User: The target is RelE, the toxin of a bacterial addiction module, and the binder is a nanobody.

Target: MNYSILSTEKFDKLLKRLARKHPSIKSDLTALLTSLQTDPTQGASLGRNCYKVRLAIKSKAKGKSGGARVITHLHISETTVILLTIYDKAEKEDLTPNELEELLAALAL

Starting nanobody: QVQLQESGGGLVQAGGSLRLSCAASGRTSDVYYMGWFRQAPGKEREFVAAIKLSWDLPNYADSVKGRFTISRDNAKNTVYLQMNSLKPEDTAVYYCAASTRPYSILRYAYWGQGTQVTVSS

Predicted structure:
């Protein structure tokens, strides 16, 4: 079963900024999105059907760590993964619980 | 207040290719997704593909993944469906659709008139 992949406006804006800094990131993300469609629960669970998924950035050539993190929300009843936010690990250590609640509140449909 | 015009349908032999186009006009600033649905005679309309207009994120029905590609030309407000390796089962009227819903790719408010695609064996 393949999940649909959607994204928030916040994710889209942050991806655009990161793509200017890291030219390979959209290509790197494409591989992850393909994997998420068949394995939507991958990554470290944050609760609330949210996951933190590591994204290697090929254009960051130095170091094996320090890529990006993608925060996902799994909406099982709609067979959908929503990309909530993305950040460069070098710029942000972790997502706080309050930040997660804000991201989920923005999804109020 | 969004108008959609499809083009590019026609008759093609199995294994062949077609490229559908959908031009959007009107109040397109509120559109989050443009996509394609199809309906064969006697069957329910089914989702084919959609693209998110902010960064071209595509989604495909399982039946067309790997064969069809959705894309767009931002400068022309036009979305394309490249259909390769066509099968007789792909025969249908193809409808372009536009959605103003950010978190659903299955609910569309605006529809074109449709373009016939016929795949002969």
């Amino acid at each position: 079963m393949n999940y649909s992949i959607l994204s928030t406006e916040k994710f889209d804006k942050l991806l655009k900024r990161l793509a200017r800094k890291h030219p390979s990131i959209k290509s790197d993300l494409t591989a992850l999105l393909t994997s998420l469609q068949t394995d939507p629960t991958q990554g470290a669970s944050l609760g609330r059907n949210c996951y933190k998924v590591r994204l290697a950035i090929k254009s960051k050539a130095k170091g094996k760590s320090g890529g990006a993190r993608v925060i996902t929300h799994l909406h099982i009843s709609e067979t959908t993964v929503i990309l909530l936010t993305i950040y460069d690990k070098a710029e942000k250590e972790d997502l706080t619980p309050n930040e997660l609640e804000e991201l989920l509140a923005a999804l109020a449909l | 207040q969004v108008q959609l015009q499809e083009s590019g349908g026609g008759l093609v032999q199995a294994g062949g290719s077609l490229r559908l186009s959908c031009a959007a006009s009107g109040r397109t600033s509120d559109v989050y997704y443009m996509g394609w649905f199809r309906q064969a005679p006697g069957k329910e309309r089914e989702f084919v593909a959609a693209i998110k207009l902010s960064w071209d994120l595509p989604n495909y029905a399982d039946s067309v993944k790997g064969r069809f590609t959705i894309s767009r030309d931002n400068a022309k407000n036009t979305v394309y469906l490249q259909m390769n390796s066509l099968k007789p089962e792909d025969t249908a009227v193809y409808y372009c659709a536009a959605s103003t819903r950010p978190y659903s790719i299955l609910r569309y408010a605006y529809w074109g008139q449709g373009t016939q695609v016929t795949v002969s064996s």

Where is the site?

Model: Mainly along the target's first strand, Ser4 to Ser7, and the following helix, which carries Glu9 and Asp12. All structures and binding effects here come from computation, not measurement. Numbering runs sequentially along each chain, without an antibody scheme.

User: What does changing the nanobody's serine 54 to arginine do?

Model: This CDR2 serine hydrogen-bonds to target Asp12. The mutant comes out far behind in the prediction, with no reliable placement. Arginine complements aspartate's charge, but is probably too long for this close contact.

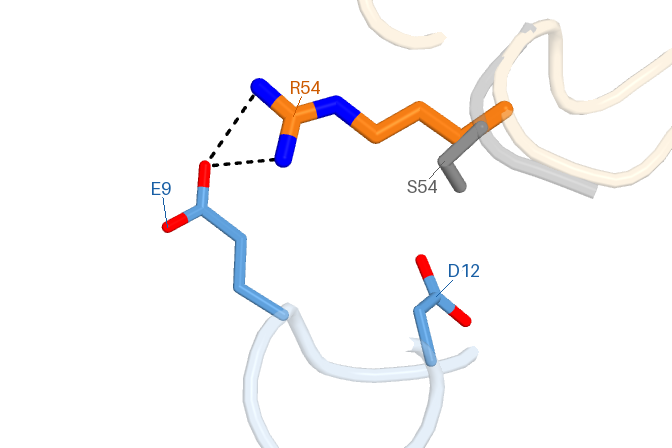
Serine 54 to arginine near target Glu9 and Asp12, with the old side chain gray, the new orange and target residues blue. The close-ups each come from a single predicted structure, whose polar contacts are dashed; the text goes by what most predictions agree on, which may be fewer bonds.

User: And serine 54 to arginine with serine 104 to aspartate?

Model: Ser104, in CDR3, only grazes target Leu6. By the model, this pair is also much less likely to bind. Its position is unresolved, and the arginine alone could explain the loss.

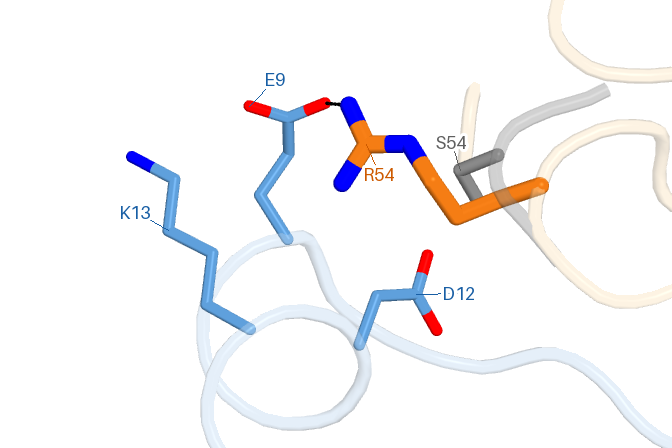
Serine 54 to arginine near target Glu9, Asp12 and Lys13.

User: What about asparagine 59 to serine?

Model: Asn59 lies against target Ser4 and hydrogen-bonds to the backbone of target Ile5. The prediction puts the mutant far behind, without a dependable arrangement. Serine may be too short to reach that backbone.

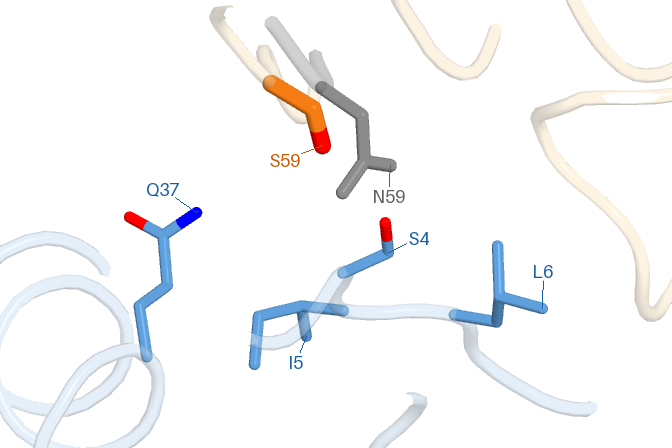
Asparagine 59 to serine near target Ser4, Ile5 and Leu6.

User: Asparagine 59 to threonine, plus tyrosine 103 to asparagine?

Model: Besides Asn59's backbone bond, this involves Tyr103, which rests on target Thr8 and Leu107. The mutant comes out behind, with no settled pose. Threonine may share serine's short reach, though neither substitution is isolated.

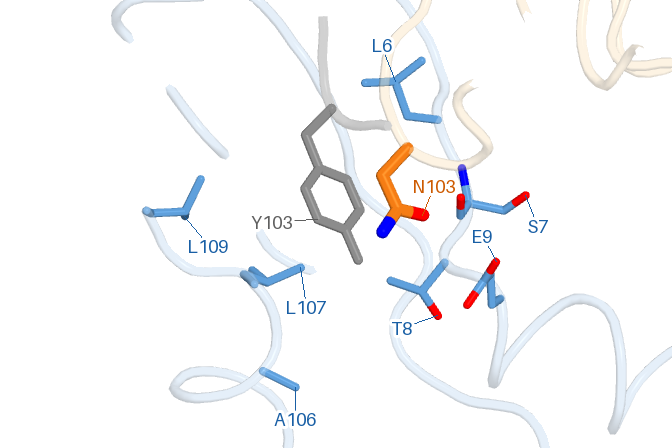
Tyrosine 103 to asparagine near target Thr8 and Leu107.

User: Tyrosine 33 to isoleucine?

Model: Tyr33, in CDR1, leans on target Leu6. The prediction is about level, so the working design remains the starting nanobody. Isoleucine hardly reaches Leu6, nanobody Ser104 gains a hydrogen bond to target Glu78, and nanobody Lys52 trades one bond to target Ser7 for simple contact. The ring seems dispensable.

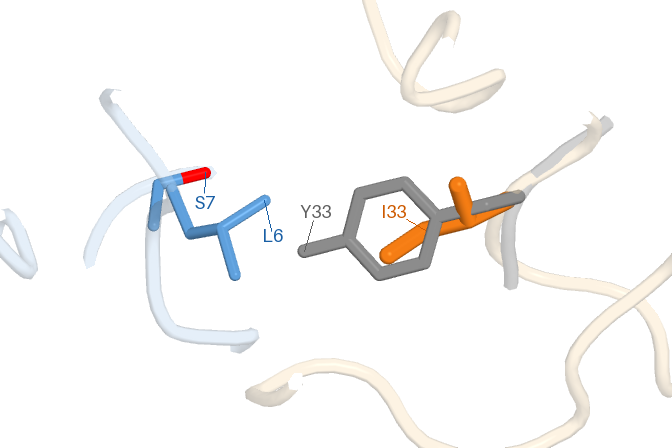
Tyrosine 33 to isoleucine near target Leu6 and Ser7.

User: Lysine 52 to tyrosine with tryptophan 55 to lysine?

Model: Lys52 hydrogen-bonds to target Ser7 and forms a salt bridge with Asp12. Trp55 bonds to both and nestles against target Phe11, Leu15 and Leu29. Binding becomes far less likely in the model, and no clear pose emerges. Plausibly, losing the salt bridge and putting charge into a greasy patch both hurt.

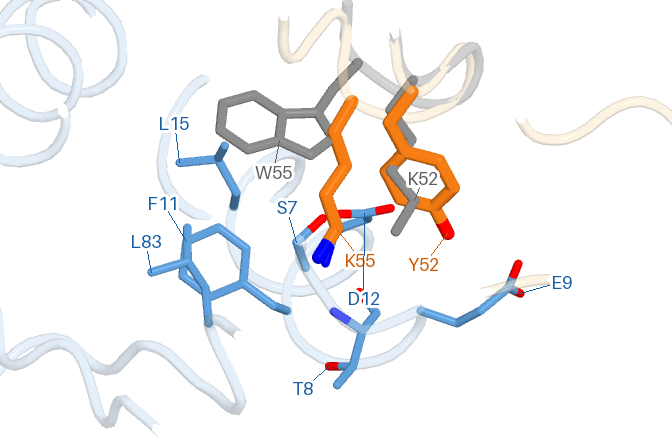
Lysine 52 to tyrosine and tryptophan 55 to lysine, overlaid on the earlier pose near target Ser7, Phe11 and Asp12.

User: Tyrosine 33 to leucine, lysine 52 to leucine and leucine 57 to valine?

Model: Tyr33 and Leu57 touch target Leu6, Leu57 also meets Ile5, and Lys52 holds Ser7 and Asp12. This mutant falls behind in the prediction, its placement uncertain. Leucine cannot make lysine's polar bonds, which is one possible cause.

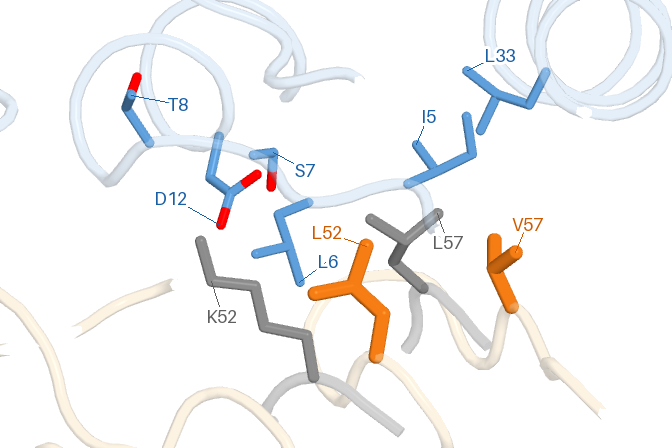
Lysine 52 to leucine and leucine 57 to valine near target Ile5, Ser7 and Asp12.

User: Tyrosine 103 to leucine?

Model: The tyrosine spans target Thr8 and Leu107. The model finds the mutant more likely to bind, and it becomes the working design. Leucine keeps only the Thr8 contact. A smaller nonpolar side chain may fit more easily, but the contacts don't explain the gain.

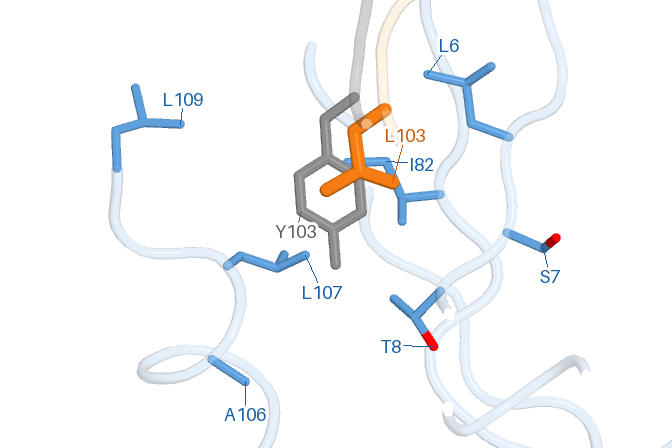
Tyrosine 103 to leucine near target Thr8, Ile82 and Leu107.

User: Proline 102 to aspartate?

Model: Pro102 just brushes target Ser7. The mutant lands far behind the working design in the prediction, with no trustworthy pose. So light a contact explains little; proline may be shaping CDR3 in this sequence.

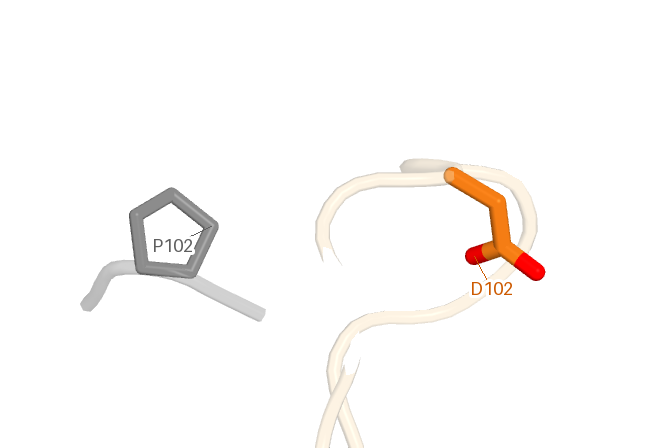
Proline 102 to aspartate, overlaid on the earlier pose.

User: Tyrosine 32 to lysine with isoleucine 105 to leucine?

Model: Tyr32 hydrogen-bonds to target Glu9, while Ile105 skims target Ser4 and Leu6. The pair comes out ahead in the prediction, and both are carried forward. Lys32 forms a salt bridge with Glu9, Leu105 settles against Leu6, and nanobody Pro102 now touches Glu9. Charge pairing, snugger packing or both could be responsible.

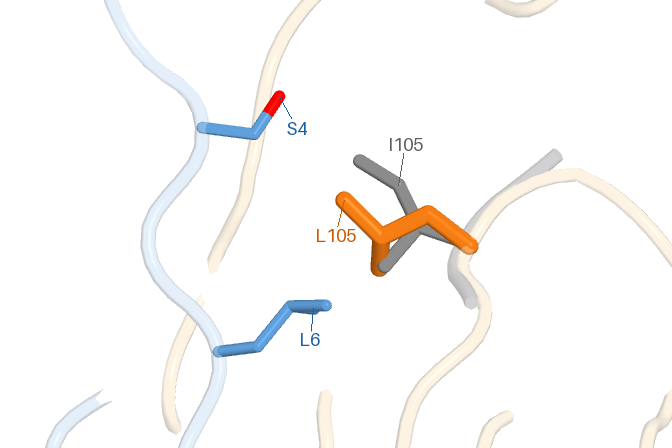
Isoleucine 105 to leucine near target Ser4 and Leu6.

User: Proline 102 to serine, leucine 103 to phenylalanine and serine 104 to tyrosine?

Model: These touch target Glu9, Thr8 and, faintly, Leu6, respectively. The modelled chance of binding drops sharply, and the pose is undetermined. Two added rings might crowd the loop, or losing proline might loosen it.

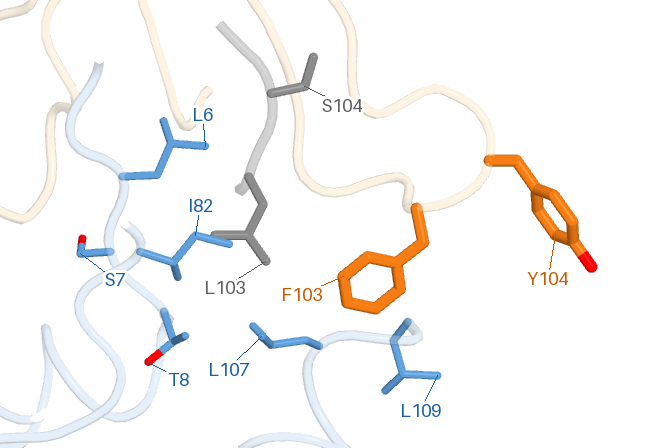
Leucine 103 to phenylalanine and serine 104 to tyrosine, overlaid on the earlier pose near target Leu6, Thr8 and Leu107.

User: Tyrosine 33 to valine, lysine 52 to histidine and proline 102 to tyrosine?

Model: Tyr33 now only grazes target Leu6, Pro102 meets target Glu9, and Lys52 bonds to Ser7 while pairing with Glu9 and Asp12. The prediction leaves this mutant far behind, without a reliable pose. Shorter, mostly neutral histidine probably cannot replace lysine, although that substitution is not isolated.

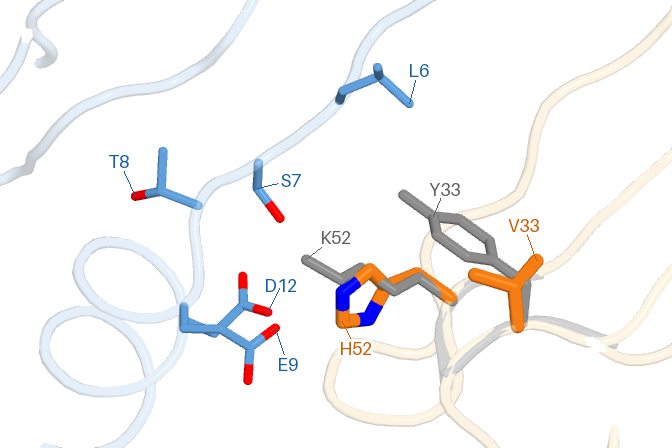
Lysine 52 to histidine and tyrosine 33 to valine, overlaid on the earlier pose near target Leu6, Glu9 and Asp12.

User: Methionine 34 to isoleucine?

Model: Met34 makes no lasting contact with the target. By the model the mutant is more likely to bind, so it is the new working design. Isoleucine makes none either; it may support CDR1 from within the fold.

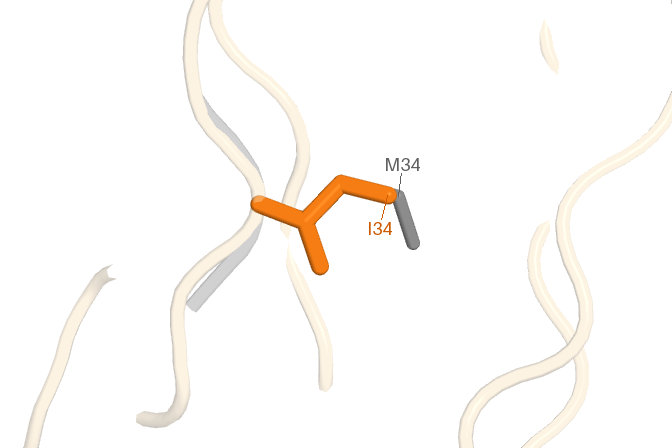
Methionine 34 to isoleucine, with no target residue close enough to show.

User: Leucine 57 to tyrosine, proline 102 to aspartate and leucine 106 to threonine?

Model: Leu57 touches target Ile5 and Leu6, Pro102 touches target Glu9, and Leu106 has no consistent partner. The mutant pulls ahead in the prediction, and all three are kept.

Tyr57 lies against target Ile5 and Leu33 and hydrogen-bonds to Gln37, suiting a mixed nonpolar and polar surface. Asp102 bonds to Glu9's backbone, while Thr106 stays clear. Nanobody Lys52 loses its Glu9 salt bridge, and Trp55 its packing against Asp12. No substitution can claim the gain alone, but aspartate's earlier setback evidently depends on context.

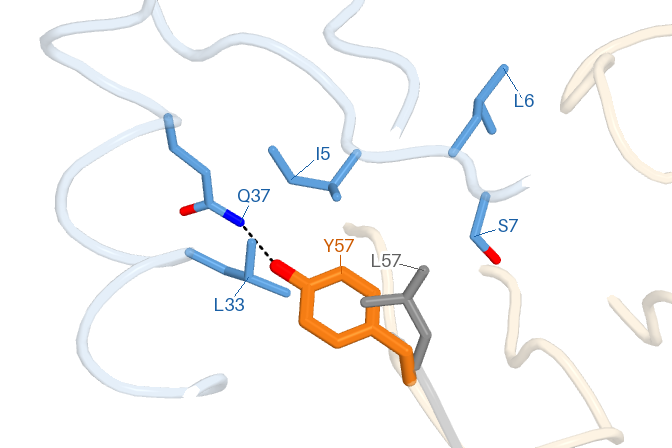
Leucine 57 to tyrosine near target Ile5, Leu33 and Gln37.

User: Asparagine 59 to isoleucine?

Model: Asn59 still touches target Ser4 and bonds to Ile5's backbone. The model rates this mutant much less likely to bind. Isoleucine cannot make that bond and barely reaches Ile5 and Leu6. Nanobody Lys32 loses target Glu9, Trp55 loses target Ser7 and Phe11, and Asp102 nears the like-charged target Asp12. The asparagine probably keeps the interface aligned.

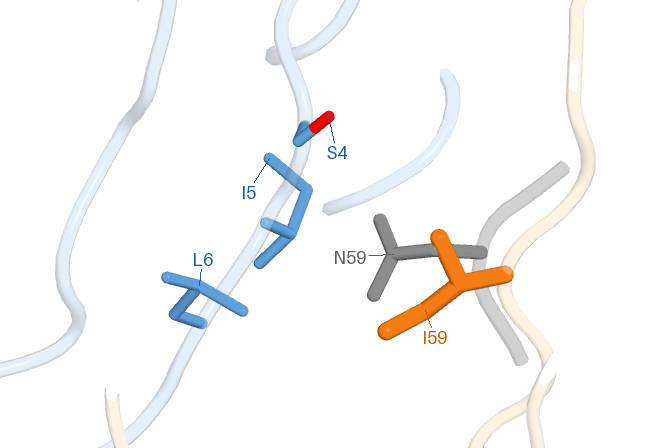
Asparagine 59 to isoleucine near target Ser4, Ile5 and Leu6.

User: Tyrosine 57 to threonine, aspartate 102 to tyrosine and serine 104 to methionine?

Model: Tyr57 engages target Ile5, Leu33 and Gln37, Asp102 bonds to target Glu9's backbone, and Ser104 brushes target Leu6. The mutant comes out far behind, with no convincing predicted pose. Lost hydrogen bonds and added CDR3 bulk are both plausible causes.

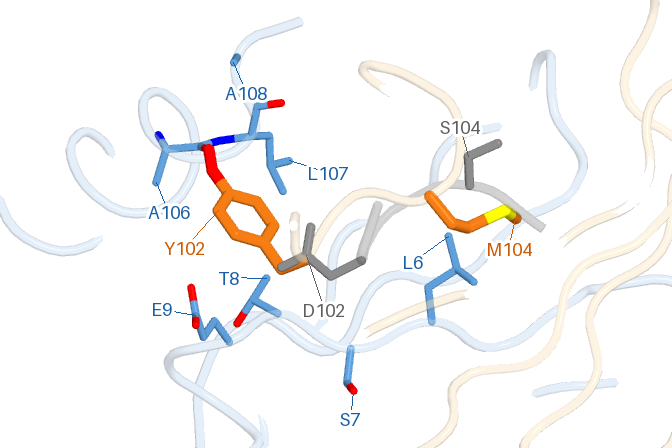
Aspartate 102 to tyrosine and serine 104 to methionine near target Leu6, Thr8 and Glu9.

User: Which design is best overall?

Model: The working design, which adds Lys32, Ile34, Tyr57, Asp102, Leu103, Leu105 and Thr106. It is predicted to be far more likely to bind than the start, with a confidently modelled interface.

Its sequence: QVQLQESGGGLVQAGGSLRLSCAASGRTSDVKYIGWFRQAPGKEREFVAAIKLSWDYPNYADSVKGRFTISRDNAKNTVYLQMNSLKPEDTAVYYCAASTRDLSLTRYAYWGQGTQVTVSS

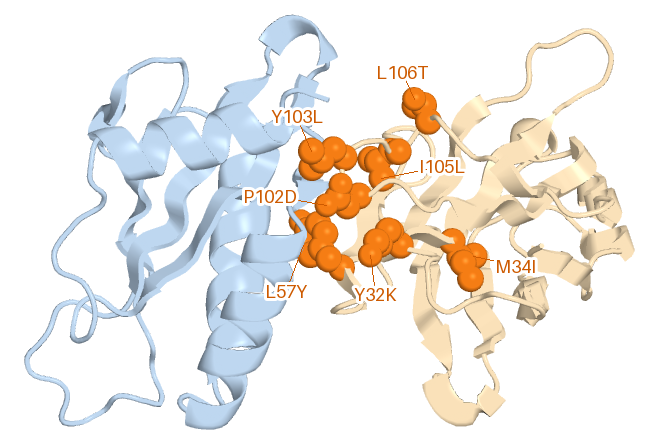
The final complex, with the target pale blue, the nanobody pale orange and changed side chains as orange spheres.

User: What does this target want from a binder?

Model: The predictions favor a CDR2 core: Lys52 for target Ser7 and Asp12, a small hydrogen-bonding Ser54 beside Asp12, Trp55 against the nonpolar helix faces, and Asn59 for Ile5's backbone. Every mutant altering these comes out behind, though only 54 and 59 are changed alone.

Around that core, they favor Leu103 against target Thr8 and Ile34 away from the interface. In combinations, they also favor Lys32 and Asp102 at target Glu9, Tyr57 reaching Leu33 and Gln37, and Leu105 on Leu6. They disfavor arginine at 54, shorter or nonpolar residues at 59 and, less certainly, added bulk at 102 to 104.